Student: The target is a DUF2087 domain-containing protein from Priestia: MYIDKYQISEEEIKKVLNIYFKEERLIQIPKKEKKRVIILLYISRKFQKNTYYTEKEVNEILKDVFEDFVMIRRYLIDYKFLNRNKEGTKYRVVNI

The starting binder is an antibody Fv: VH: QVQLQESGPGLVKPSETLSLTCTVSGFSVSSGNWHWVRQAPGKGLEWLGVILPSGIAYYNTPFTSRLTISVDTSKNQFSLKLSSVTAADTAVYYCARAGMLAFQHWGQGTLVTVSS VL: EIVLTQSPDFQSVTPKEKVTITCRASQSVLFMLHWYQQKPDQSPKLLIKHADELESGIPSRFSGSGSGTDFTLTINSLEAEDAATYYCQQTQFYPWTFGQGTKLEIK

Folding the sequences together gives this model.
């Protein structure tokens, strides 16, 4: 969906990951939306398909990625890499 | 600088629990993703599972009912327990750490034989 | 589950020859495909990460290529020390999986 919108190549994904990650940690959140989509796609792989997570579990997974893990969680929801119910009690990765 | 070392009994009786520990040095066990991989004699590599810093673990499908991976932060170790073992569980067991999704660091491996 | 199929299972090769090993994924893994070398009684050793990135300390005769579902490990001018078993691995989806291995022997 967002990958198709930006026509992101595999070479570009690799370049962005090499710039913005060190040892599985995100150095900073990219300012450009295209690069942000790439980072979020990569981070979404830390979640297992067909699995429901509590918000606490999502936060614990994301704490190892970035200090402001709440901002990452919000981005994952907003860009539709994660889905949640209205109450915010159940999260799951969206199949792409 | 990161070093991993497996330890545990080399012989386990059928139906009992296989228990191994991986001692980590040069890196905090609470900050990484920690994997177990095994290799039966003469066979290929088989990914068993991972534990995340959160304590959430993912297991390969055949092992979901028998495998537990856990972390002991006070000893900087992570562990594997595999219940109800059979001869098919005889293998060299490796602990490993992934960097950018590739296994850059492996333990030396420890052979566990399941035999009566 | 992503199945990785390597080809060939076994190859006997003469030193100085070019060796090509393939890995085919049952669905796209993008570039999240890695190659390992394992010598008898040793732990696996990372050779290539992310399809084509040579790991530090690995000789330049090793190279990787491909993306999506079709990947290749190439050894340009094989040396005797390259006799080993080679595995591909994908990390795009849990569970992580390995190919069945390719054993190279010196003729």

Where do they meet?

Tutor: Mostly on target helices. The light chain covers E10, I13, K14 and L17 and reaches R45 and K49. The heavy chain meets loop residues E23 and E24 and the helix carrying E57, E60, I61 and D64. Both touch Y42 and K46.

Binder residues carry HC or LC for heavy or light chain, numbered sequentially along each; unprefixed residues are the target's. All structures and binding outcomes here are computed, not measured.

Student: HC Y58, in CDR-H2, hydrogen-bonds to Y53 and the K46 backbone while resting against Q48 and Y53. Following HC Y58P, how does binding compare with the start?

Tutor: It is predicted to be worse. No reliable pose emerges, but proline lacks both aromatic ring and hydroxyl, which may explain the loss. The start remains the parent, meaning the best design so far, from which each mutant is made.

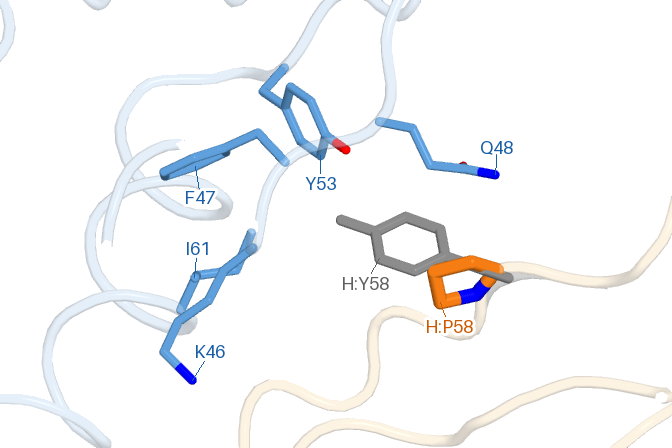
HC Y58P near K46, Q48 and Y53, with the old side chain gray, the new one orange and target residues blue. Throughout, dashed lines are the polar contacts of just the one model drawn; a bond that most other predictions lack is treated as absent in the text.

Student: HC R97 forms a salt bridge with E23, and LC L30 grazes E10. What is the expected outcome of HC R97S + LC L30D?

Tutor: Likely impaired, with an uncertain pose. Removing a positive charge near E23 could hurt, as could adding a negative one near E10; this pair cannot separate them.

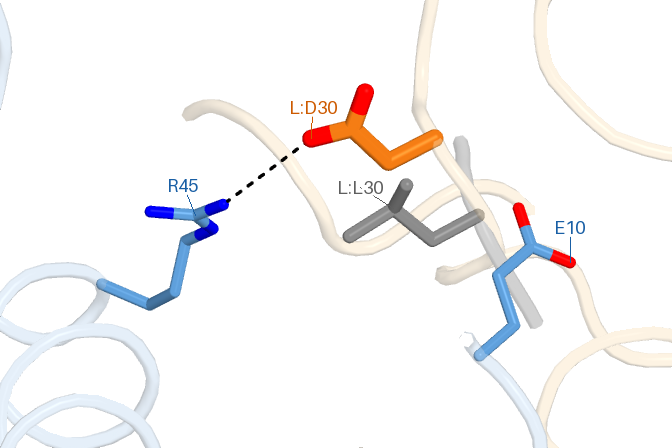
LC L30D with target E10 and R45.

Student: LC M32, in CDR-L1, lies against Y42 and R45. How does the LC M32F mutant bind?

Tutor: More tightly than the parent, by prediction, so it becomes the new parent. Phenylalanine keeps the same partners, while LC H50 and LC D52 settle against K14 and LC Q92 gains a backbone hydrogen bond with R45. A rigid ring probably fits this surface better than flexible methionine.

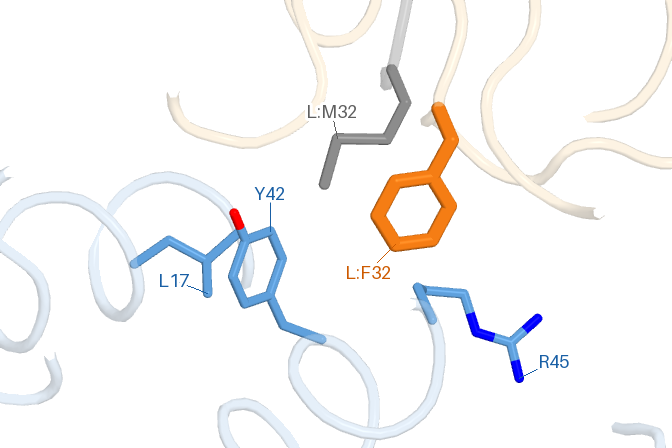
LC M32F with target L17, Y42 and R45.

Student: In CDR-H3, HC M100 touches F21, E24 and Y42, with a backbone hydrogen bond to E24, and HC L101 touches Y42 and R45. Is HC M100K + HC L101E stronger or weaker?

Tutor: Much stronger in the prediction, and both edits carry forward. HC E101 stays against Y42 and forms a salt bridge with R45, despite the like charge of nearby E24. HC K100 only brushes E23 and E24. Elsewhere, LC E53 gains a salt bridge to K14, while some light-chain packing against K14 and L17 disappears. Better charge pairing plausibly explains the gain, but neither edit can take sole credit.

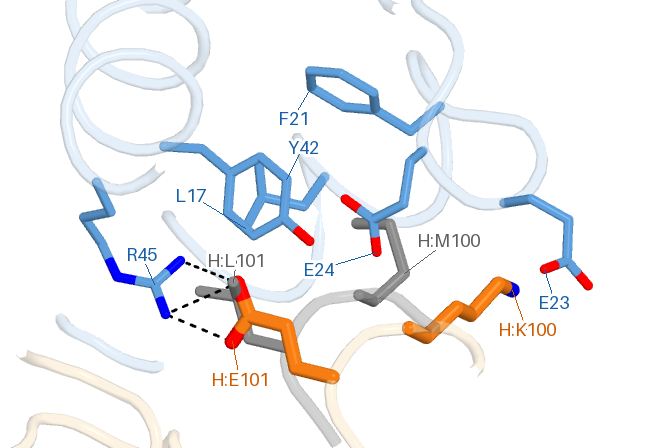
HC M100K + HC L101E with target F21, E23, E24, Y42 and R45.

Student: LC H50, in CDR-L2, has a backbone hydrogen bond with K14. Would LC H50Y disrupt binding?

Tutor: No, predicted binding looks undisturbed. Tyrosine keeps that bond, perhaps explaining the tolerance, although the bridge from LC E53 to K14 goes. With no gain, the parent stays.

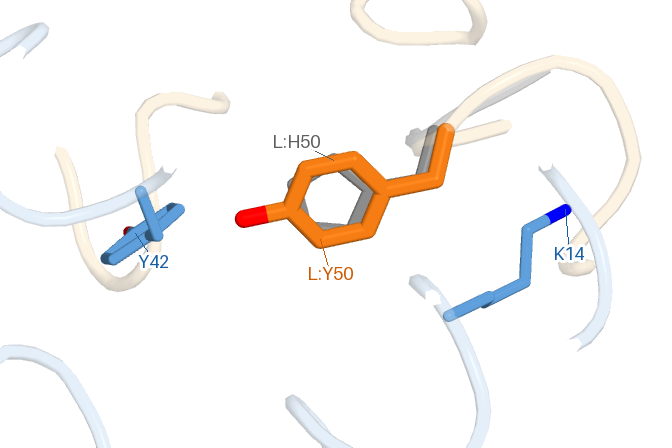
LC H50Y with target K14 and Y42.

Student: HC P53 rests on D64, and HC Y58 holds K46, Q48 and Y53. Following HC P53K + HC Y58A, how does the mutant compare?

Tutor: It is predicted to bind far worse. Lysine still touches D64, but alanine retains only Q48, and a new backbone hydrogen bond between HC Y59 and Q48 apparently cannot compensate. The missing tyrosine is a likely cause, though losing proline's rigidity could contribute.

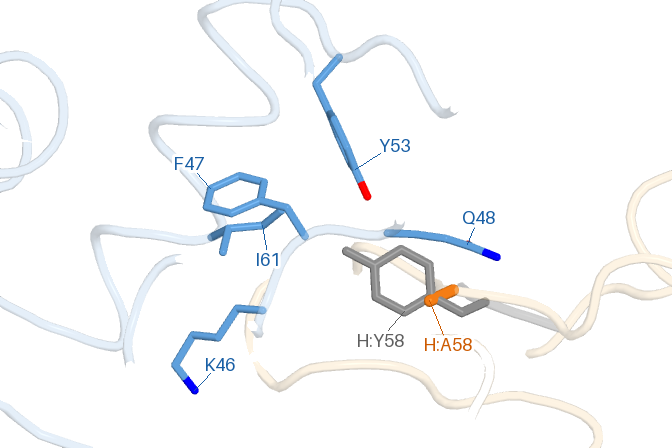
HC Y58A with target K46, Q48 and Y53.

Student: What should we expect from HC Y58P on this parent, where the tyrosine has those same partners?

Tutor: Likely severely impaired binding. Proline merely skims Q48, and the LC E53 bridge to K14 is lost too. This single edit suggests that the tyrosine's packing and hydrogen bonds matter, although proline may also distort the backbone.

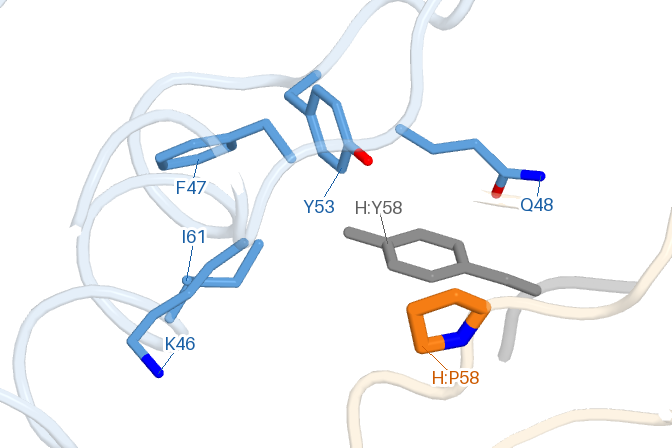
HC Y58P with target K46, F47, Q48 and Y53.

Student: HC I56 sits against E57 and I61, and LC Y94 against K46 and Q48. Describe how HC I56N + LC Y94H binds.

Tutor: Far more weakly than the parent, as modelled. Asparagine trades the packing for a hydrogen bond to the E60 backbone, and histidine keeps only Q48. Neighboring CDR-H2 contacts rearrange, and HC Y58 loses its bond to K46. Both edits reduce nonpolar surface, so either could be responsible.

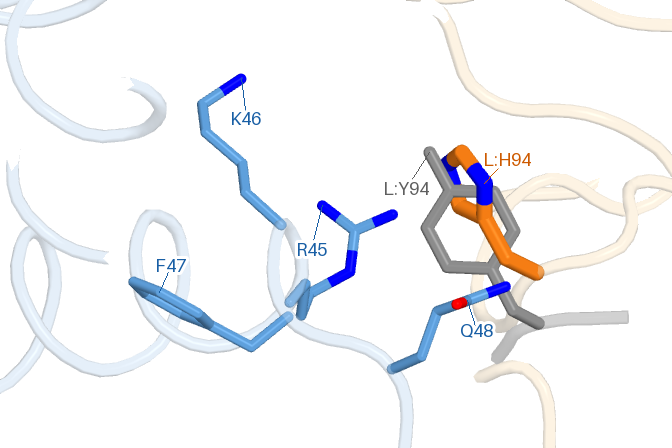
LC Y94H with target K46, F47 and Q48.

Student: HC Y58N puts an amide where tyrosine meets K46, Q48 and Y53. Stronger or weaker?

Tutor: Weaker, the prediction says. Asparagine hardly reaches those residues. HC E101 gains a backbone hydrogen bond with E24 and LC F32 picks up L17, while LC E53 loses its bridge. Hydrogen-bonding ability seems insufficient without the ring's length and surface.

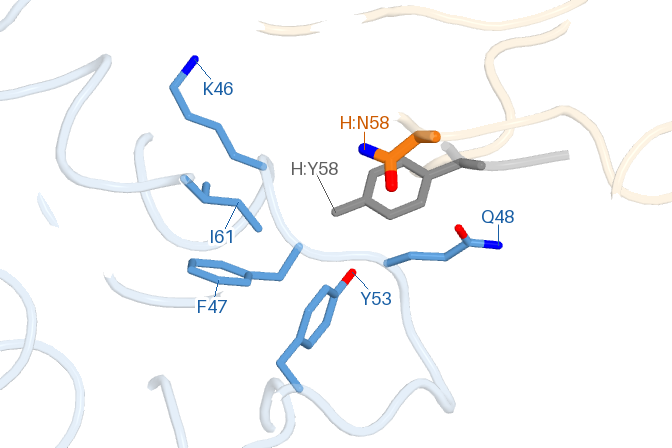
HC Y58N with target K46, Q48 and Y53.

Student: HC S54 contacts E60, and LC F32 lies against Y42 and R45. Would HC S54T + LC F32L disrupt binding?

Tutor: Yes, predicted binding is badly disrupted. The pose is too uncertain for contacts to explain why. Leucine removes a ring favored earlier, but threonine's extra methyl might also crowd the helix.

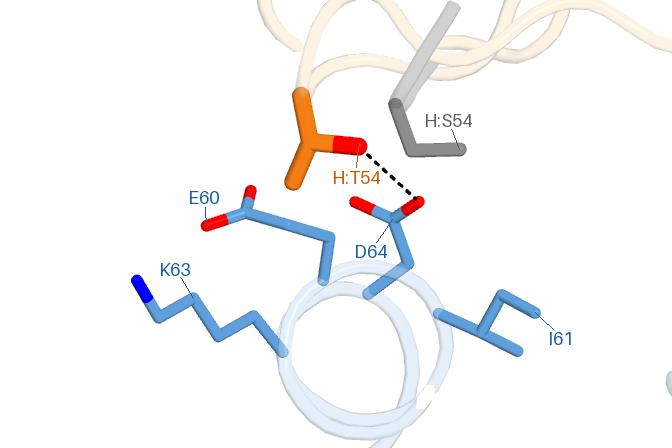
HC S54T with target E60, I61 and D64.

Student: LC D52 and LC E53 both form salt bridges with K14. Following LC D52Y + LC E53N, how does binding compare?

Tutor: It is computed to be worse than the parent's. Tyrosine leans against K14, asparagine finds no lasting partner, and LC H50 loses its backbone hydrogen bond. K14 probably benefits from having negative charge nearby.

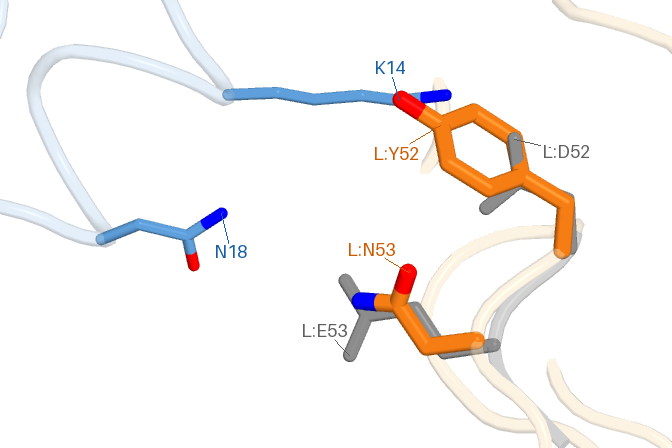
LC D52Y + LC E53N with target K14 and N18.

Student: LC Y94, in CDR-L3, touches K46 and Q48. What is the expected outcome of LC Y94F?

Tutor: Likely comparable to the parent, which is retained. Phenylalanine keeps those contacts, so the hydroxyl looks dispensable. The LC E53 bridge disappears, suggesting that it is not essential by itself.

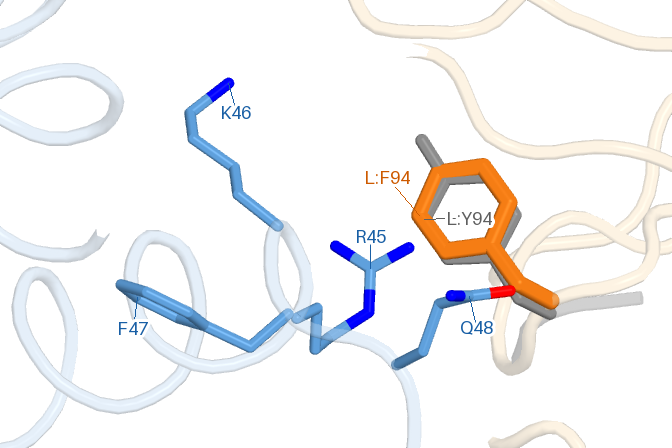
LC Y94F with target K46, F47 and Q48.

Student: LC F31, in CDR-L1, covers I13 and K14. How does the LC F31K mutant bind?

Tutor: Far more weakly, according to the prediction. Lysine touches E10 instead, and LC H50 and LC E53 lose their bonds to K14. New CDR-H3 contacts with F21 and E24 do not make up the difference. The edit probably uncovers hydrophobic I13 while bringing a repelling charge near K14.

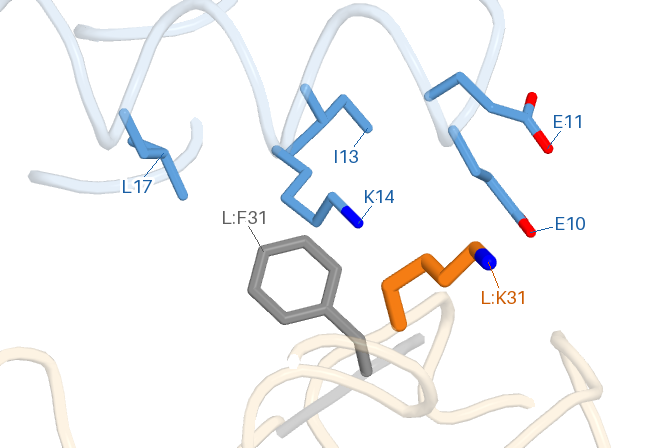
LC F31K with target E10, I13, K14 and L17.

Student: HC G99, in CDR-H3, only just reaches E23, and LC S28, in CDR-L1, has no consistent target contact. Is HC G99R + LC S28P stronger or weaker?

Tutor: Stronger, as predicted, and this mutant becomes the parent. Arginine forms a salt bridge with E23, while proline remains without a regular partner. The bridge is the visible explanation, but proline might help by stiffening its loop, and neither edit appears alone.

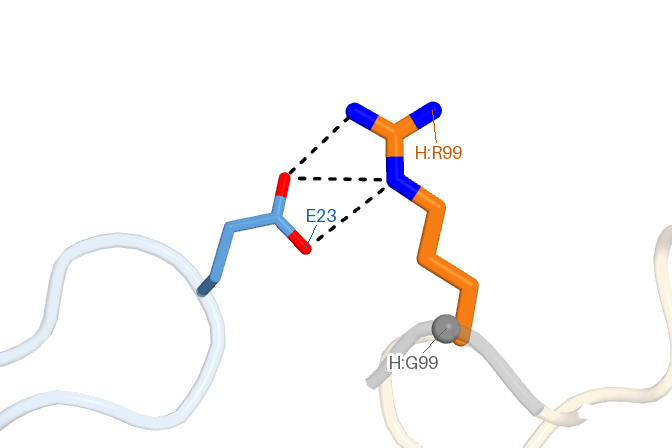
HC G99R with target E23.

Student: HC Y58 still engages K46, Q48 and Y53, and LC F32 still meets Y42 and R45. Would HC Y58M + LC F32D disrupt binding?

Tutor: Yes, a large loss is predicted, with no dependable pose to inspect. Aromatic rings vanish from separate patches, and either removal could be costly.

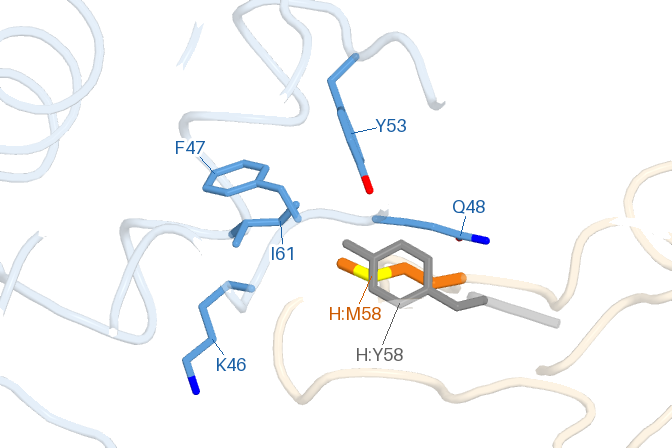
HC Y58M with target K46, Q48 and Y53.

Student: LC Q92, in CDR-L3, hydrogen-bonds to R45. Following LC Q92D, how does the mutant compare with the parent?

Tutor: Its modelled binding is far worse. Aspartate makes a salt bridge, a backbone hydrogen bond and packing contact with R45. However, HC E101 loses its own R45 bridge and turns to Y42, and LC T91 loses its backbone hydrogen bond with R45. The new acid seems to compete for an arginine that is already well paired.

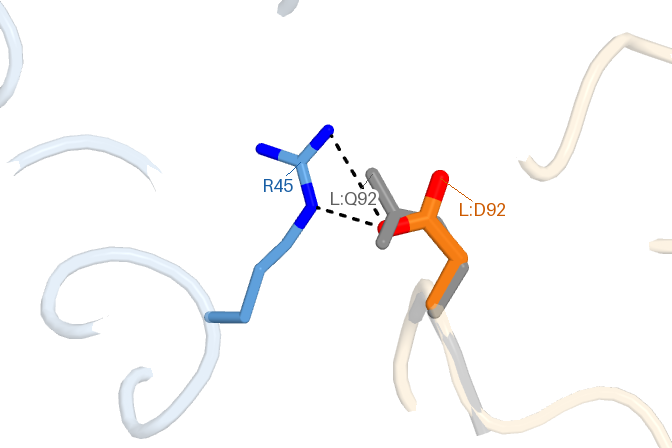
LC Q92D with target R45.

Student: And what is expected of HC Y58P on the current parent, again replacing the tyrosine against K46, Q48 and Y53?

Tutor: Likely impaired, so the parent stands. Proline makes only glancing contact with Q48, though HC Y59 gains a backbone hydrogen bond there. Improvements elsewhere apparently do not make the tyrosine redundant.

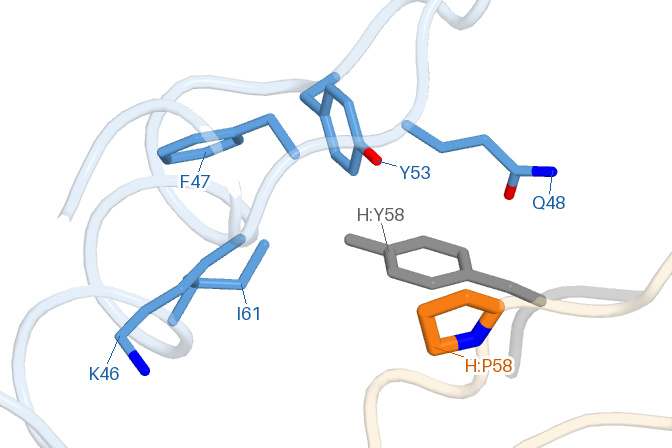
HC Y58P with target K46, Q48, Y53 and I61.

Student: Which design comes out best overall?

Tutor: The one carrying HC G99R + HC M100K + HC L101E + LC S28P + LC M32F. It is predicted to bind far better than the start, with a confidently modelled interface. Its sequence is: VH: QVQLQESGPGLVKPSETLSLTCTVSGFSVSSGNWHWVRQAPGKGLEWLGVILPSGIAYYNTPFTSRLTISVDTSKNQFSLKLSSVTAADTAVYYCARARKEAFQHWGQGTLVTVSS VL: EIVLTQSPDFQSVTPKEKVTITCRASQPVLFFLHWYQQKPDQSPKLLIKHADELESGIPSRFSGSGSGTDFTLTINSLEAEDAATYYCQQTQFYPWTFGQGTKLEIK

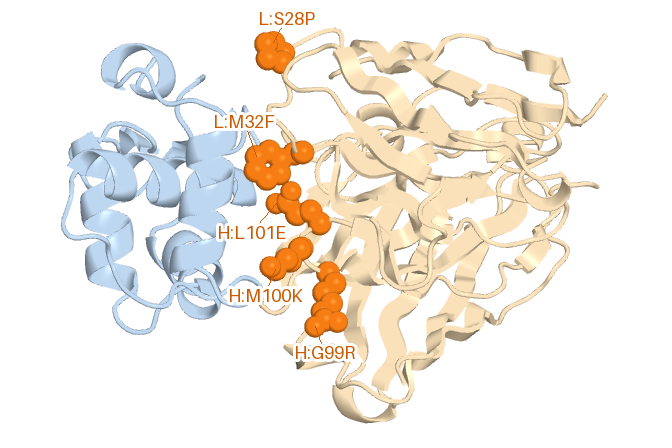
The whole final complex, with the target pale blue, the binder pale orange and side chains that differ from the start as orange spheres.

Student: So what does this target want from a binder?

Tutor: The predictions favor aromatic packing: tyrosine at HC 58 against K46, Q48 and Y53, phenylalanine at LC 31 over I13 and K14, and phenylalanine at LC 32 against Y42 and R45. At LC 94, tyrosine and phenylalanine serve about equally.

They also favor matched charges: HC E101, introduced alongside HC K100, for R45; HC R99 for E23; and acidic LC D52 and LC E53 for K14. That evidence comes from paired edits, as does the case for keeping hydrophobic HC I56 against E57 and I61, so individual contributions are less certain.

They argue against shortening HC Y58, putting lysine at LC 31, or removing both acids beside K14. At LC 92 they favor neutral glutamine over aspartate, whose new salt bridge appears to cost more than it adds.